# Substitutions in an antibody Fv against a bacterial SnoaL-like protein

The surface covered by this antibody Fv lay mainly on the helices of a bacterial SnoaL-like domain-containing protein and on an adjoining loop. It offered nonpolar and aromatic patches interspersed with charged side chains. All structures and outcomes described here were computed from models of the interface, and none was measured.

Target sequence: MTKQEMDATAEAYFTAVCAGDAEQLRALFADDVRWRIPKGAIEPYGGVHQGAEKIVGMMLGAVGESFVAGSQRFHVRTTLIGDDVVCKETEMTATAPDGRAYRNDYTFFFAFRGGSISEIREHVDTRYAAEFFG

Starting Fv: VH: QVQLQQSGAELMKPGASVKISCKATGYNFTYSFMEWVKQRPGHGLEWIGEIFPGAGDTNYNEKFKGKATFTADTSSNTAYMQLSSLTSEDSAVYYCARIKLLIFSLIWYWGQGTSVTVSS VL: DIKMTQSPSSMYASLGERVTITCKASQDIGKTFSWFQQKPGKSPKTLIYRASRLEDGVPSRFSGSGSGQDYSLTISSLEYEDMGIYYCLQQSLDSNTFGSGTKLEIK

In silico complex, binder last:
């Protein structure tokens, strides 16, 4: 993949997640995609998950239950593009069902293999998130 | 609203197998874990394991490996648990429960229970 | 494996009394800790999730607290409808462990 293609695919990930679009999101992933999340992100299910259908379901399930549909936005601050990885430093904003504004730092590393995302490494302020939802 | 409708009571003979169903409505079946729990009179609640219906991934309590088998049919939004080689110790009420995943938390929603009685 | 020691196993309490039920984990656990109420003849119902958060529709007389190894459920003023069995649950990476239950009866 070219660097432009990897960057476009990483941006398409945010578009699919914000739209809650399972088919678009699945289309970006290798069948054996891995998702690494901080242990506190979805307790007790934090850590490493593998498999595109499971990951799409977990991502869209947790997001759909936690935020008002259509309210989620990723504001990219920094993009770094390596040979087979894209890093996106972002601020994610969304509205909770009770109307409160959620605003948190999310950094993603997208690894690529054969034209598809093969790993997503997600980093987030889990203390802020736990207090906001807690 | 979330509803979990379990199959009816079963009267079984030792050595047989039984399959309990749990039909889900009111949420996206493929986006949630489904838990299975055993309750014997006087013994409280015991976690059997879970399935993620969207992918078919299962996780069993070691105590129930070889005893319980989970499947799911996403076309009918129904989860199943099969219990094999029934003994009197398998006589219990069995619950399915849906996990509502939230960012940084989760909430259990329970089915009505299925009574299994194994005559000795 | 994490063991959950729930106490008491049963109790009698008077209407209006403050009631406390405890669970102790064999090691420090995270905040994925829940309390369930099971009324006679019914399935369990979530009262408290994440150690201290009331589920929708649960009366404010219920509260949960705790961290690390020690967790409690408090009913500030017991009502007749609170009779039943109470269970705690801890959830971890590979396993879920219920407390043994507390049967609460009113006298």
């Amino acid at each position: 993949m070219t660097k432009q293609e990897m960057d476009a695919t990483a941006e398409a990930y945010f578009t699919a997640v914000c739209a809650g679009d399972a088919e678009q999101l699945r289309a970006l992933f290798a069948d054996d995609v891995r998702w690494r999340i901080p242990k506190g992100a979805i307790e007790p299910y934090g850590g490493v998950h593998q498999g595109a259908e499971k990951i799409v379901g977990m991502m869209l399930g947790a997001v759909g239950e936690s935020f008002v549909a259509g309210s989620q936005r990723f504001h990219v601050r920094t993009t770094l593009i390596g040979d087979d990885v894209v890093c996106k430093e972002t601020e994610m904003t969304a509205t909770a069902p009770d109307g409160r504004a959620y605003r948190n730092d999310y950094t993603f590393f997208f690894a690529f293999r054969g034209g598809s995302i093969s790993e997503i490494r997600e980093h987030v302020d889990t203390r802020y998130a736990a207090e906001f939802f807690g | 609203q979330v509803q979990l409708q379990q199959s009816g009571a079963e009267l079984m003979k030792p050595g047989a197998s039984v399959k309990i169903s749990c039909k889900a409505t009111g949420y996206n079946f493929t986006y949630s874990f489904m838990e299975w729990v055993k309750q014997r009179p006087g013994h409280g609640l015991e976690w059997i394991g879970e399935i993620f219906p969207g992918a078919g991934d299962t996780n069993y309590n070691e105590k129930f490996k070889g005893k319980a088998t989970f499947t799911a049919d996403t076309s009918s939004n129904t989860a199943y648990m099969q219990l094999s080689s029934l003994t009197s110790e398998d006589s219990a009420v069995y619950y399915c429960a849906r996990i509502k995943l939230l960012i940084f938390s989760l909430i259990w929603y329970w089915g009505q229970g299925t009574s299994v009685t194994v005559s000795s | 494996d994490i063991k959950m020691t729930q106490s008491p196993s049963s109790m009698y309490a008077s209407l209006g009394e403050r009631v406390t039920i405890t669970c102790k984990a064999s090691q420090d656990i995270g905040k994925t800790f829940s309390w369930f109420q099971q009324k006679p003849g019914k399935s369990p119902k979530t009262l408290i999730y994440r150690a201290s958060r009331l589920e929708d529709g649960v009366p404010s007389r219920f509260s949960g607290s705790g961290s690390g190894q020690d967790y409690s459920l408090t009913i500030s003023s017991l009502e007749y409808e609170d009779m039943g069995i109470y269970y705690c649950l801890q959830q971890s990476l590979d396993s879920n462990t219920f407390g043994s239950g507390t049967k609460l009866e009113i006298k």

HC and LC denote the antibody's heavy and light chains, each numbered sequentially. In the starting model, HC CDR3 reached from the target loop around Tyr45 to target Glu65 and Phe133. HC CDR1 and CDR2 covered the helix bearing target Met58, while the LC met target Glu43, Pro44, Ala130 and Gly134. Each design was compared with its parent sequence, the best found up to that point.

## LC CDR2 and the tip of HC CDR3

Design 1 introduced LC Glu55Ala at a CDR2 position with no persistent target contact. It scored far below the parent sequence, and no reliable binding pose emerged. Direct contacts did not explain the loss, although the glutamate may have supported neighboring loops.

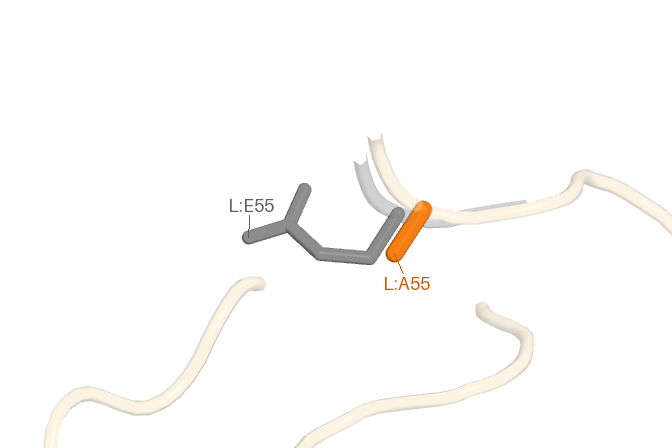
LC Glu55Ala is overlaid on the parent pose, with the old side chain gray and the new one orange; target residues, blue in close-ups, are too distant to appear. These views use one predicted model apiece and draw its polar contacts as dashes; some don't hold up in repeat predictions, and the text doesn't count them.

Design 2 combined HC Phe104Tyr with LC Gln91Ala. The phenylalanine had touched target Gly40, Ala41 and Ala130, sharing a backbone hydrogen bond with Ala41, while the glutamine had rested against target Pro44. Predicted affinity fell steeply. The complex could not be modelled with confidence, and the effect of adding a hydroxyl could not be separated from that of shortening the glutamine.

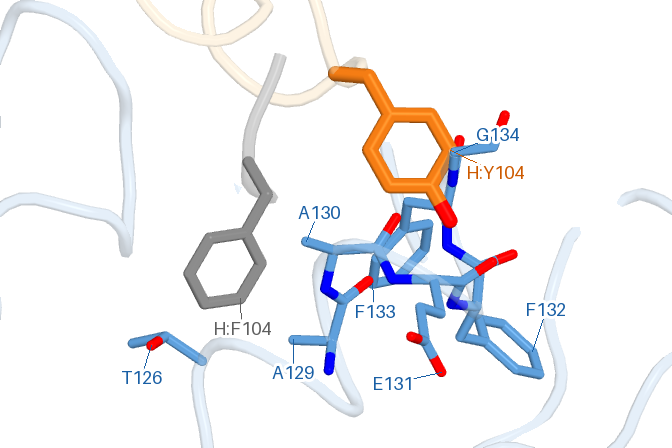
HC Phe104Tyr is overlaid on the parent pose beside target Thr126 and Ala129 through Gly134.

Design 3 paired HC Phe104Tyr with HC Ile99Leu, whose original side chain had only grazed target Tyr45. It ranked far lower, and its placement was uncertain. Altered branching at HC position 99 might have disturbed CDR3, but neither substitution was tested alone.

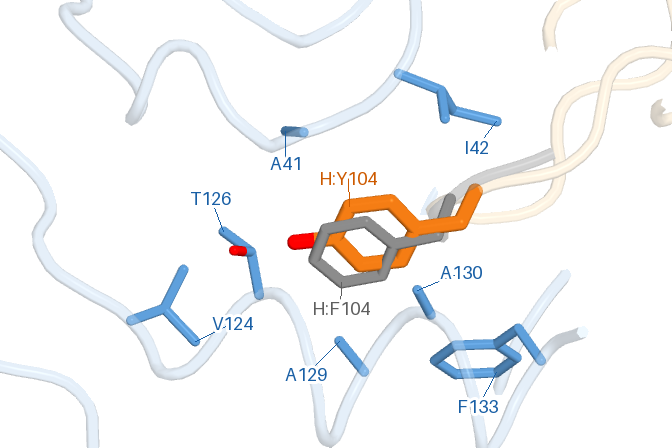
HC Phe104Tyr is shown among target residues including Ala41, Ile42, Val124 and Phe133.

Design 4 made HC Gly54Thr and HC Ile103Gln. The glycine had brushed target Glu53, whereas the isoleucine had nestled among target Ala62, Ser66, Phe67 and Phe133, with a backbone hydrogen bond to Ser66. Computed binding went down sharply, leaving no dependable pose. A polar amide probably suited that largely nonpolar patch poorly, although replacing glycine could also have strained CDR2.

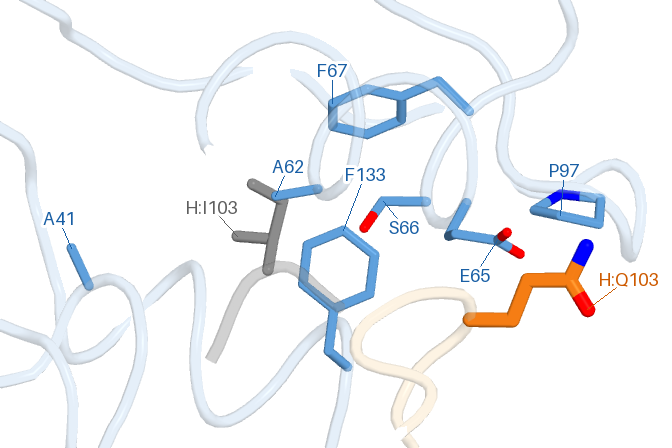
HC Ile103Gln is overlaid on the parent pose near target Ala62, Ser66, Phe67 and Phe133.

Design 5 carried only HC Phe104Thr, replacing the ring that lay against target Gly40, Ala41 and Ala130. It was predicted to bind much more weakly, and its new contacts could not be assigned. Threonine was probably too short to bridge the target's loop and helix as an aromatic ring could.

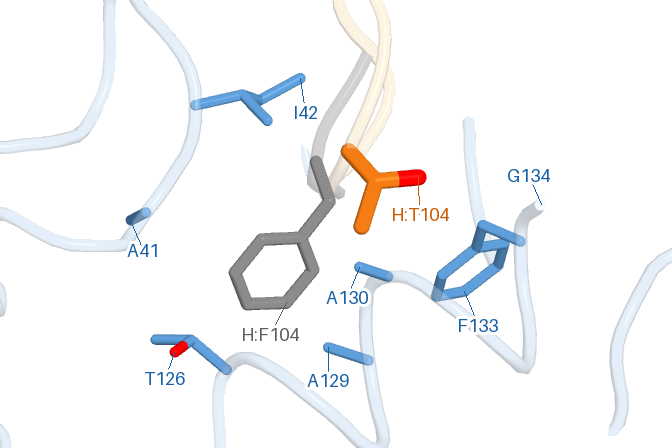
HC Phe104Thr is shown with target Ala41, Ile42, Ala130 and Phe133 among its neighbors.

## The Met58 helix and Tyr45 loop of the target

In design 6, HC Phe52Glu replaced a CDR2 ring that had covered target Lys54, Gly57 and Met58. The design scored far below the parent sequence and had no well-defined pose. Glutamate presumably sacrificed nonpolar packing for little return, since target Lys54 already had a salt-bridge partner in HC Asp57.

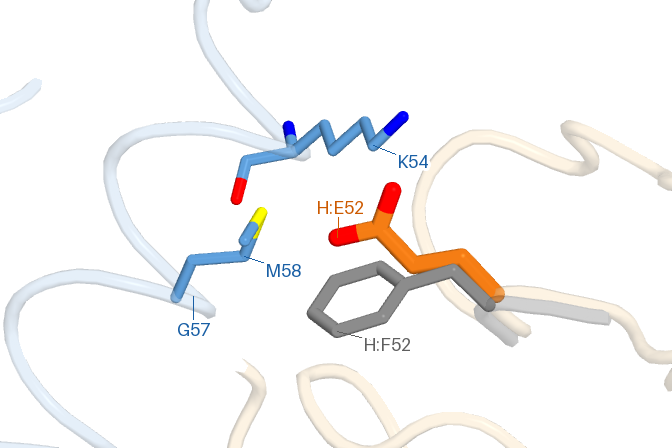
HC Phe52Glu is overlaid on the parent pose against target Lys54, Gly57 and Met58.

Design 7 introduced HC Leu102Tyr where leucine had leaned on target Glu65. Predicted affinity dropped a long way. With no trustworthy pose to inspect, one plausible inference was that the large, rigid ring did not fit this part of CDR3.

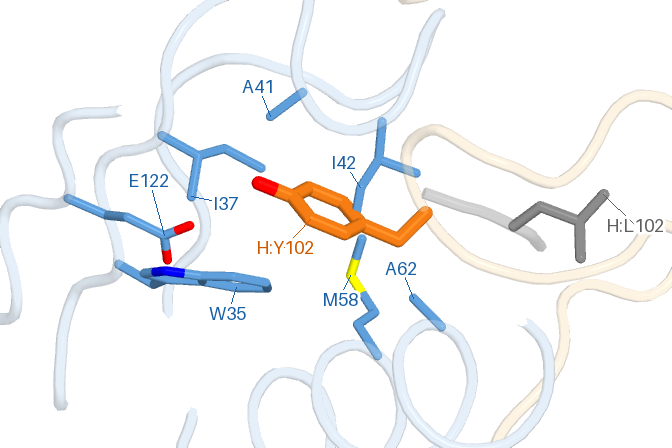
HC Leu102Tyr is overlaid on the parent pose near target Trp35, Ile37, Ile42, Met58 and Glu122.

Design 8 joined HC Ile99Gly to HC Leu106Val. The isoleucine had made marginal contact with target Tyr45, and the leucine had lain against target Pro44 and Tyr45. The pair ranked much lower, without a convincing bound arrangement. Glycine may have loosened the loop, valine may have fallen short of the target, or both.

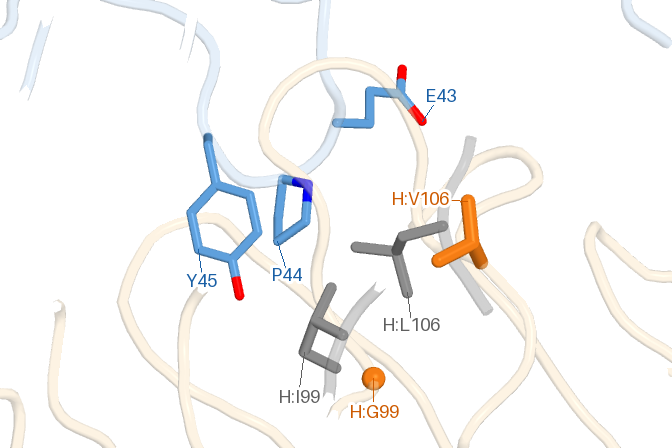
HC Leu106Val and HC Ile99Gly are overlaid on the parent pose beside target Glu43, Pro44 and Tyr45.

Design 9 combined HC Tyr31Gln and HC Leu102Ser. The tyrosine had covered target Gly57, Leu60 and Gly61, and the leucine had touched target Glu65. Computed binding went down heavily, and the pose was unresolved. Helical glycines leave a flat surface that suits an aromatic ring, so losing tyrosine was a plausible cost, though serine may have contributed.

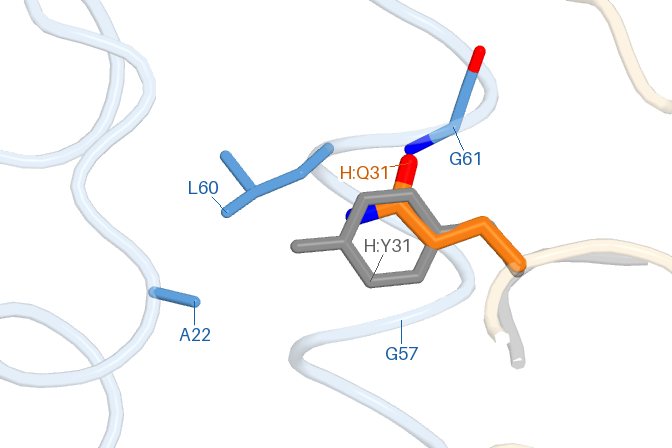
HC Tyr31Gln is shown with target Ala22, Gly57, Leu60 and Gly61.

Design 10 made the single substitution HC Leu106Ile at the contact with target Pro44 and Tyr45. It was predicted to bind far more weakly and could not be placed reliably. Because the two residues are isomers, shape was the likely cause. Isoleucine, like the valine in design 8, branches next to the backbone.

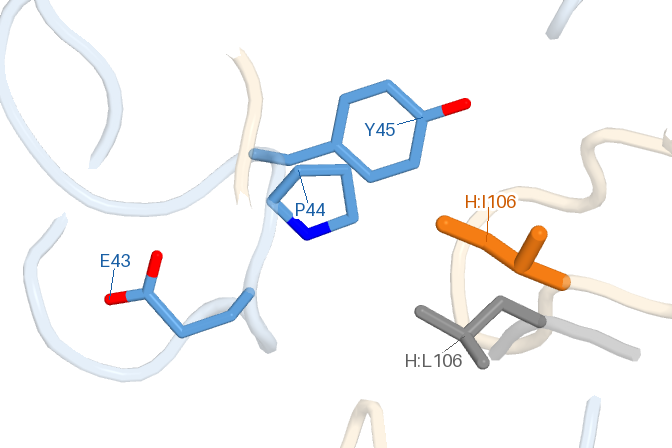
HC Leu106Ile is shown beside target Glu43, Pro44 and Tyr45.

## The rim of the interface and neighboring HC CDR3 residues

Design 11 introduced HC Asn28Ile at a CDR1 position that had no lasting contact with the target. It scored above the parent sequence and took its place. Isoleucine made no lasting contact either, and LC Arg50 lost its packing against target Gly134, so the contacts left the gain unexplained.

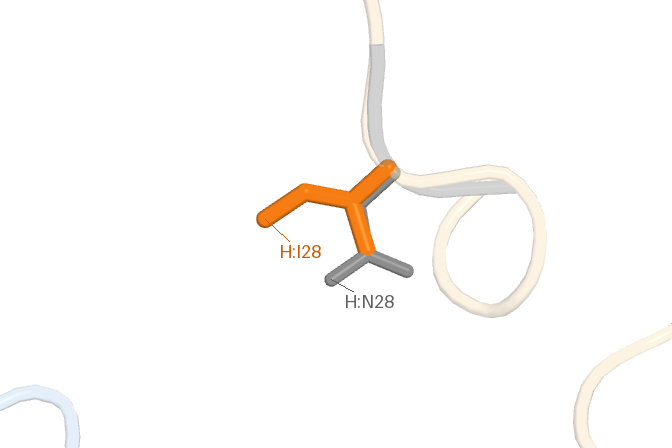
HC Asn28Ile is shown with no target residue near enough to draw.

Design 12 tested LC Arg53Lys. In the new parent sequence, the arginine had touched target Gly134 and hydrogen-bonded to its backbone. Predicted affinity was essentially unchanged, and the substitution was not kept. Lysine retained the packing without the hydrogen bond, while LC Leu93 lost contact with target Tyr45, suggesting that neither lost interaction counted for much.

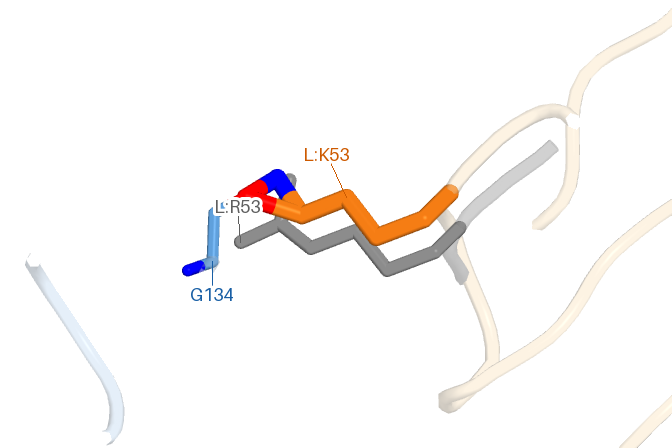
LC Arg53Lys is shown next to target Gly134.

Design 13 combined HC Leu102Thr with LC Arg50Val. The leucine had rested on target Glu65, and the arginine had hydrogen-bonded to the backbone of target Ala130. Computed binding went up, and both substitutions entered the parent sequence. Threonine kept the Glu65 contact, and valine met target Gly134.

Elsewhere, LC Leu93 gained contact with target Pro44, and the hydrogen bond from LC Thr32 to target Glu43 moved to that residue's backbone. HC Phe104 lost its contact with target Gly40 and its hydrogen bond to Ala41, and now lay among target Ala41, Ile42, Val124, Thr126, Ala129 and Phe133. The smaller side chains may have let the loops settle more snugly, but neither could be credited separately.

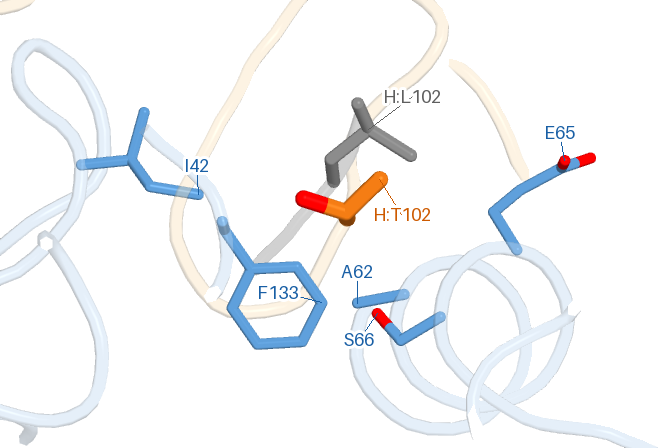
HC Leu102Thr is shown with target Ile42, Ala62, Glu65, Ser66 and Phe133.

Design 14 made HC Leu101Met and HC Phe104Tyr. The leucine had touched target Ile42 and Tyr45, and the phenylalanine had occupied the patch just described. The design ranked about level with the parent sequence, which was retained. Methionine additionally reached target Met58, tyrosine packed only against target Ala130 and Phe133, and the LC Lys31 backbone gained a hydrogen bond to target Glu43. Gains and losses may have cancelled. Tyrosine was tolerated here, so the losses in designs 2 and 3 probably depended on the accompanying substitutions or the earlier background.

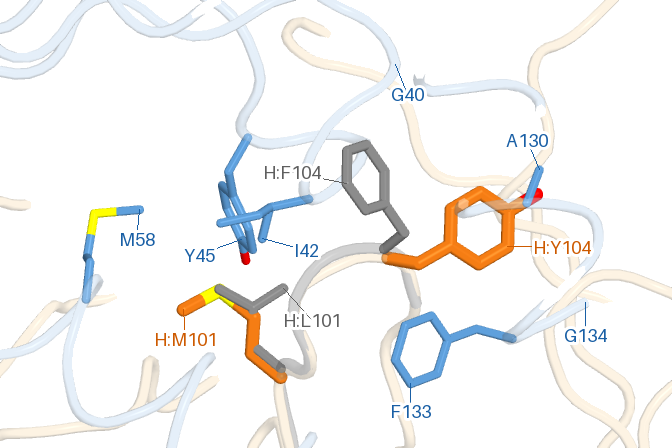
HC Phe104Tyr and HC Leu101Met are shown near target Ile42, Tyr45, Met58, Ala130 and Phe133.

## The interface as a whole

Design 13 was the best overall, carrying HC Asn28Ile, HC Leu102Thr and LC Arg50Val. It ranked far higher than the starting Fv, and its interface was predicted with confidence.

Final Fv: VH: QVQLQQSGAELMKPGASVKISCKATGYIFTYSFMEWVKQRPGHGLEWIGEIFPGAGDTNYNEKFKGKATFTADTSSNTAYMQLSSLTSEDSAVYYCARIKLTIFSLIWYWGQGTSVTVSS VL: DIKMTQSPSSMYASLGERVTITCKASQDIGKTFSWFQQKPGKSPKTLIYVASRLEDGVPSRFSGSGSGQDYSLTISSLEYEDMGIYYCLQQSLDSNTFGSGTKLEIK

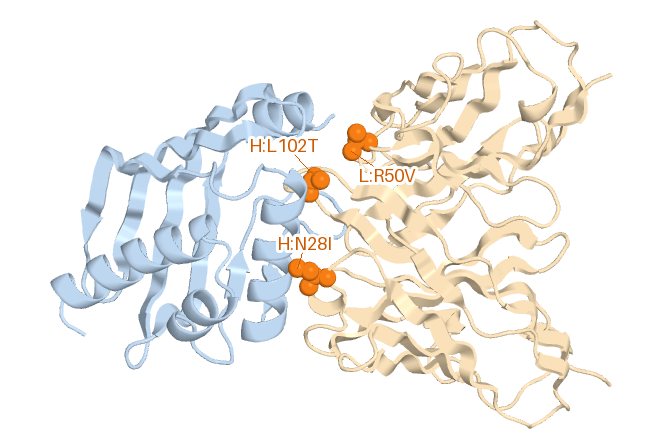
The final complex is shown with the target pale blue, the Fv pale orange and the side chains that differ from the start as orange spheres.

The predictions favored a largely nonpolar HC CDR3: an aromatic ring at position 104, isoleucine at 103 against target Phe67 and Phe133, and leucines at 101 and 106 against target Ile42 and Tyr45, with methionine apparently tolerated at 101. The rings of HC Tyr31, Phe33 and Phe52 covered the target's Met58 helix. Of these positions, only HC 52, 104 and 106 were tested singly.

The best model also held polar contacts that no substitution probed. HC Asp57 paired with target Lys54, HC Arg98 and Lys100 paired with target Glu65, and HC Glu35 and Glu50 hydrogen-bonded to target Tyr45.

Around this core, the predictions favored isoleucine at HC 28 and the compact pair of HC Thr102 and LC Val50. They disfavored glutamate at HC 52, a bulky ring at HC 102, a small side chain at HC 104 and branching next to the backbone at HC 106. They also favored keeping LC Glu55, even though it made no steady contact with the target.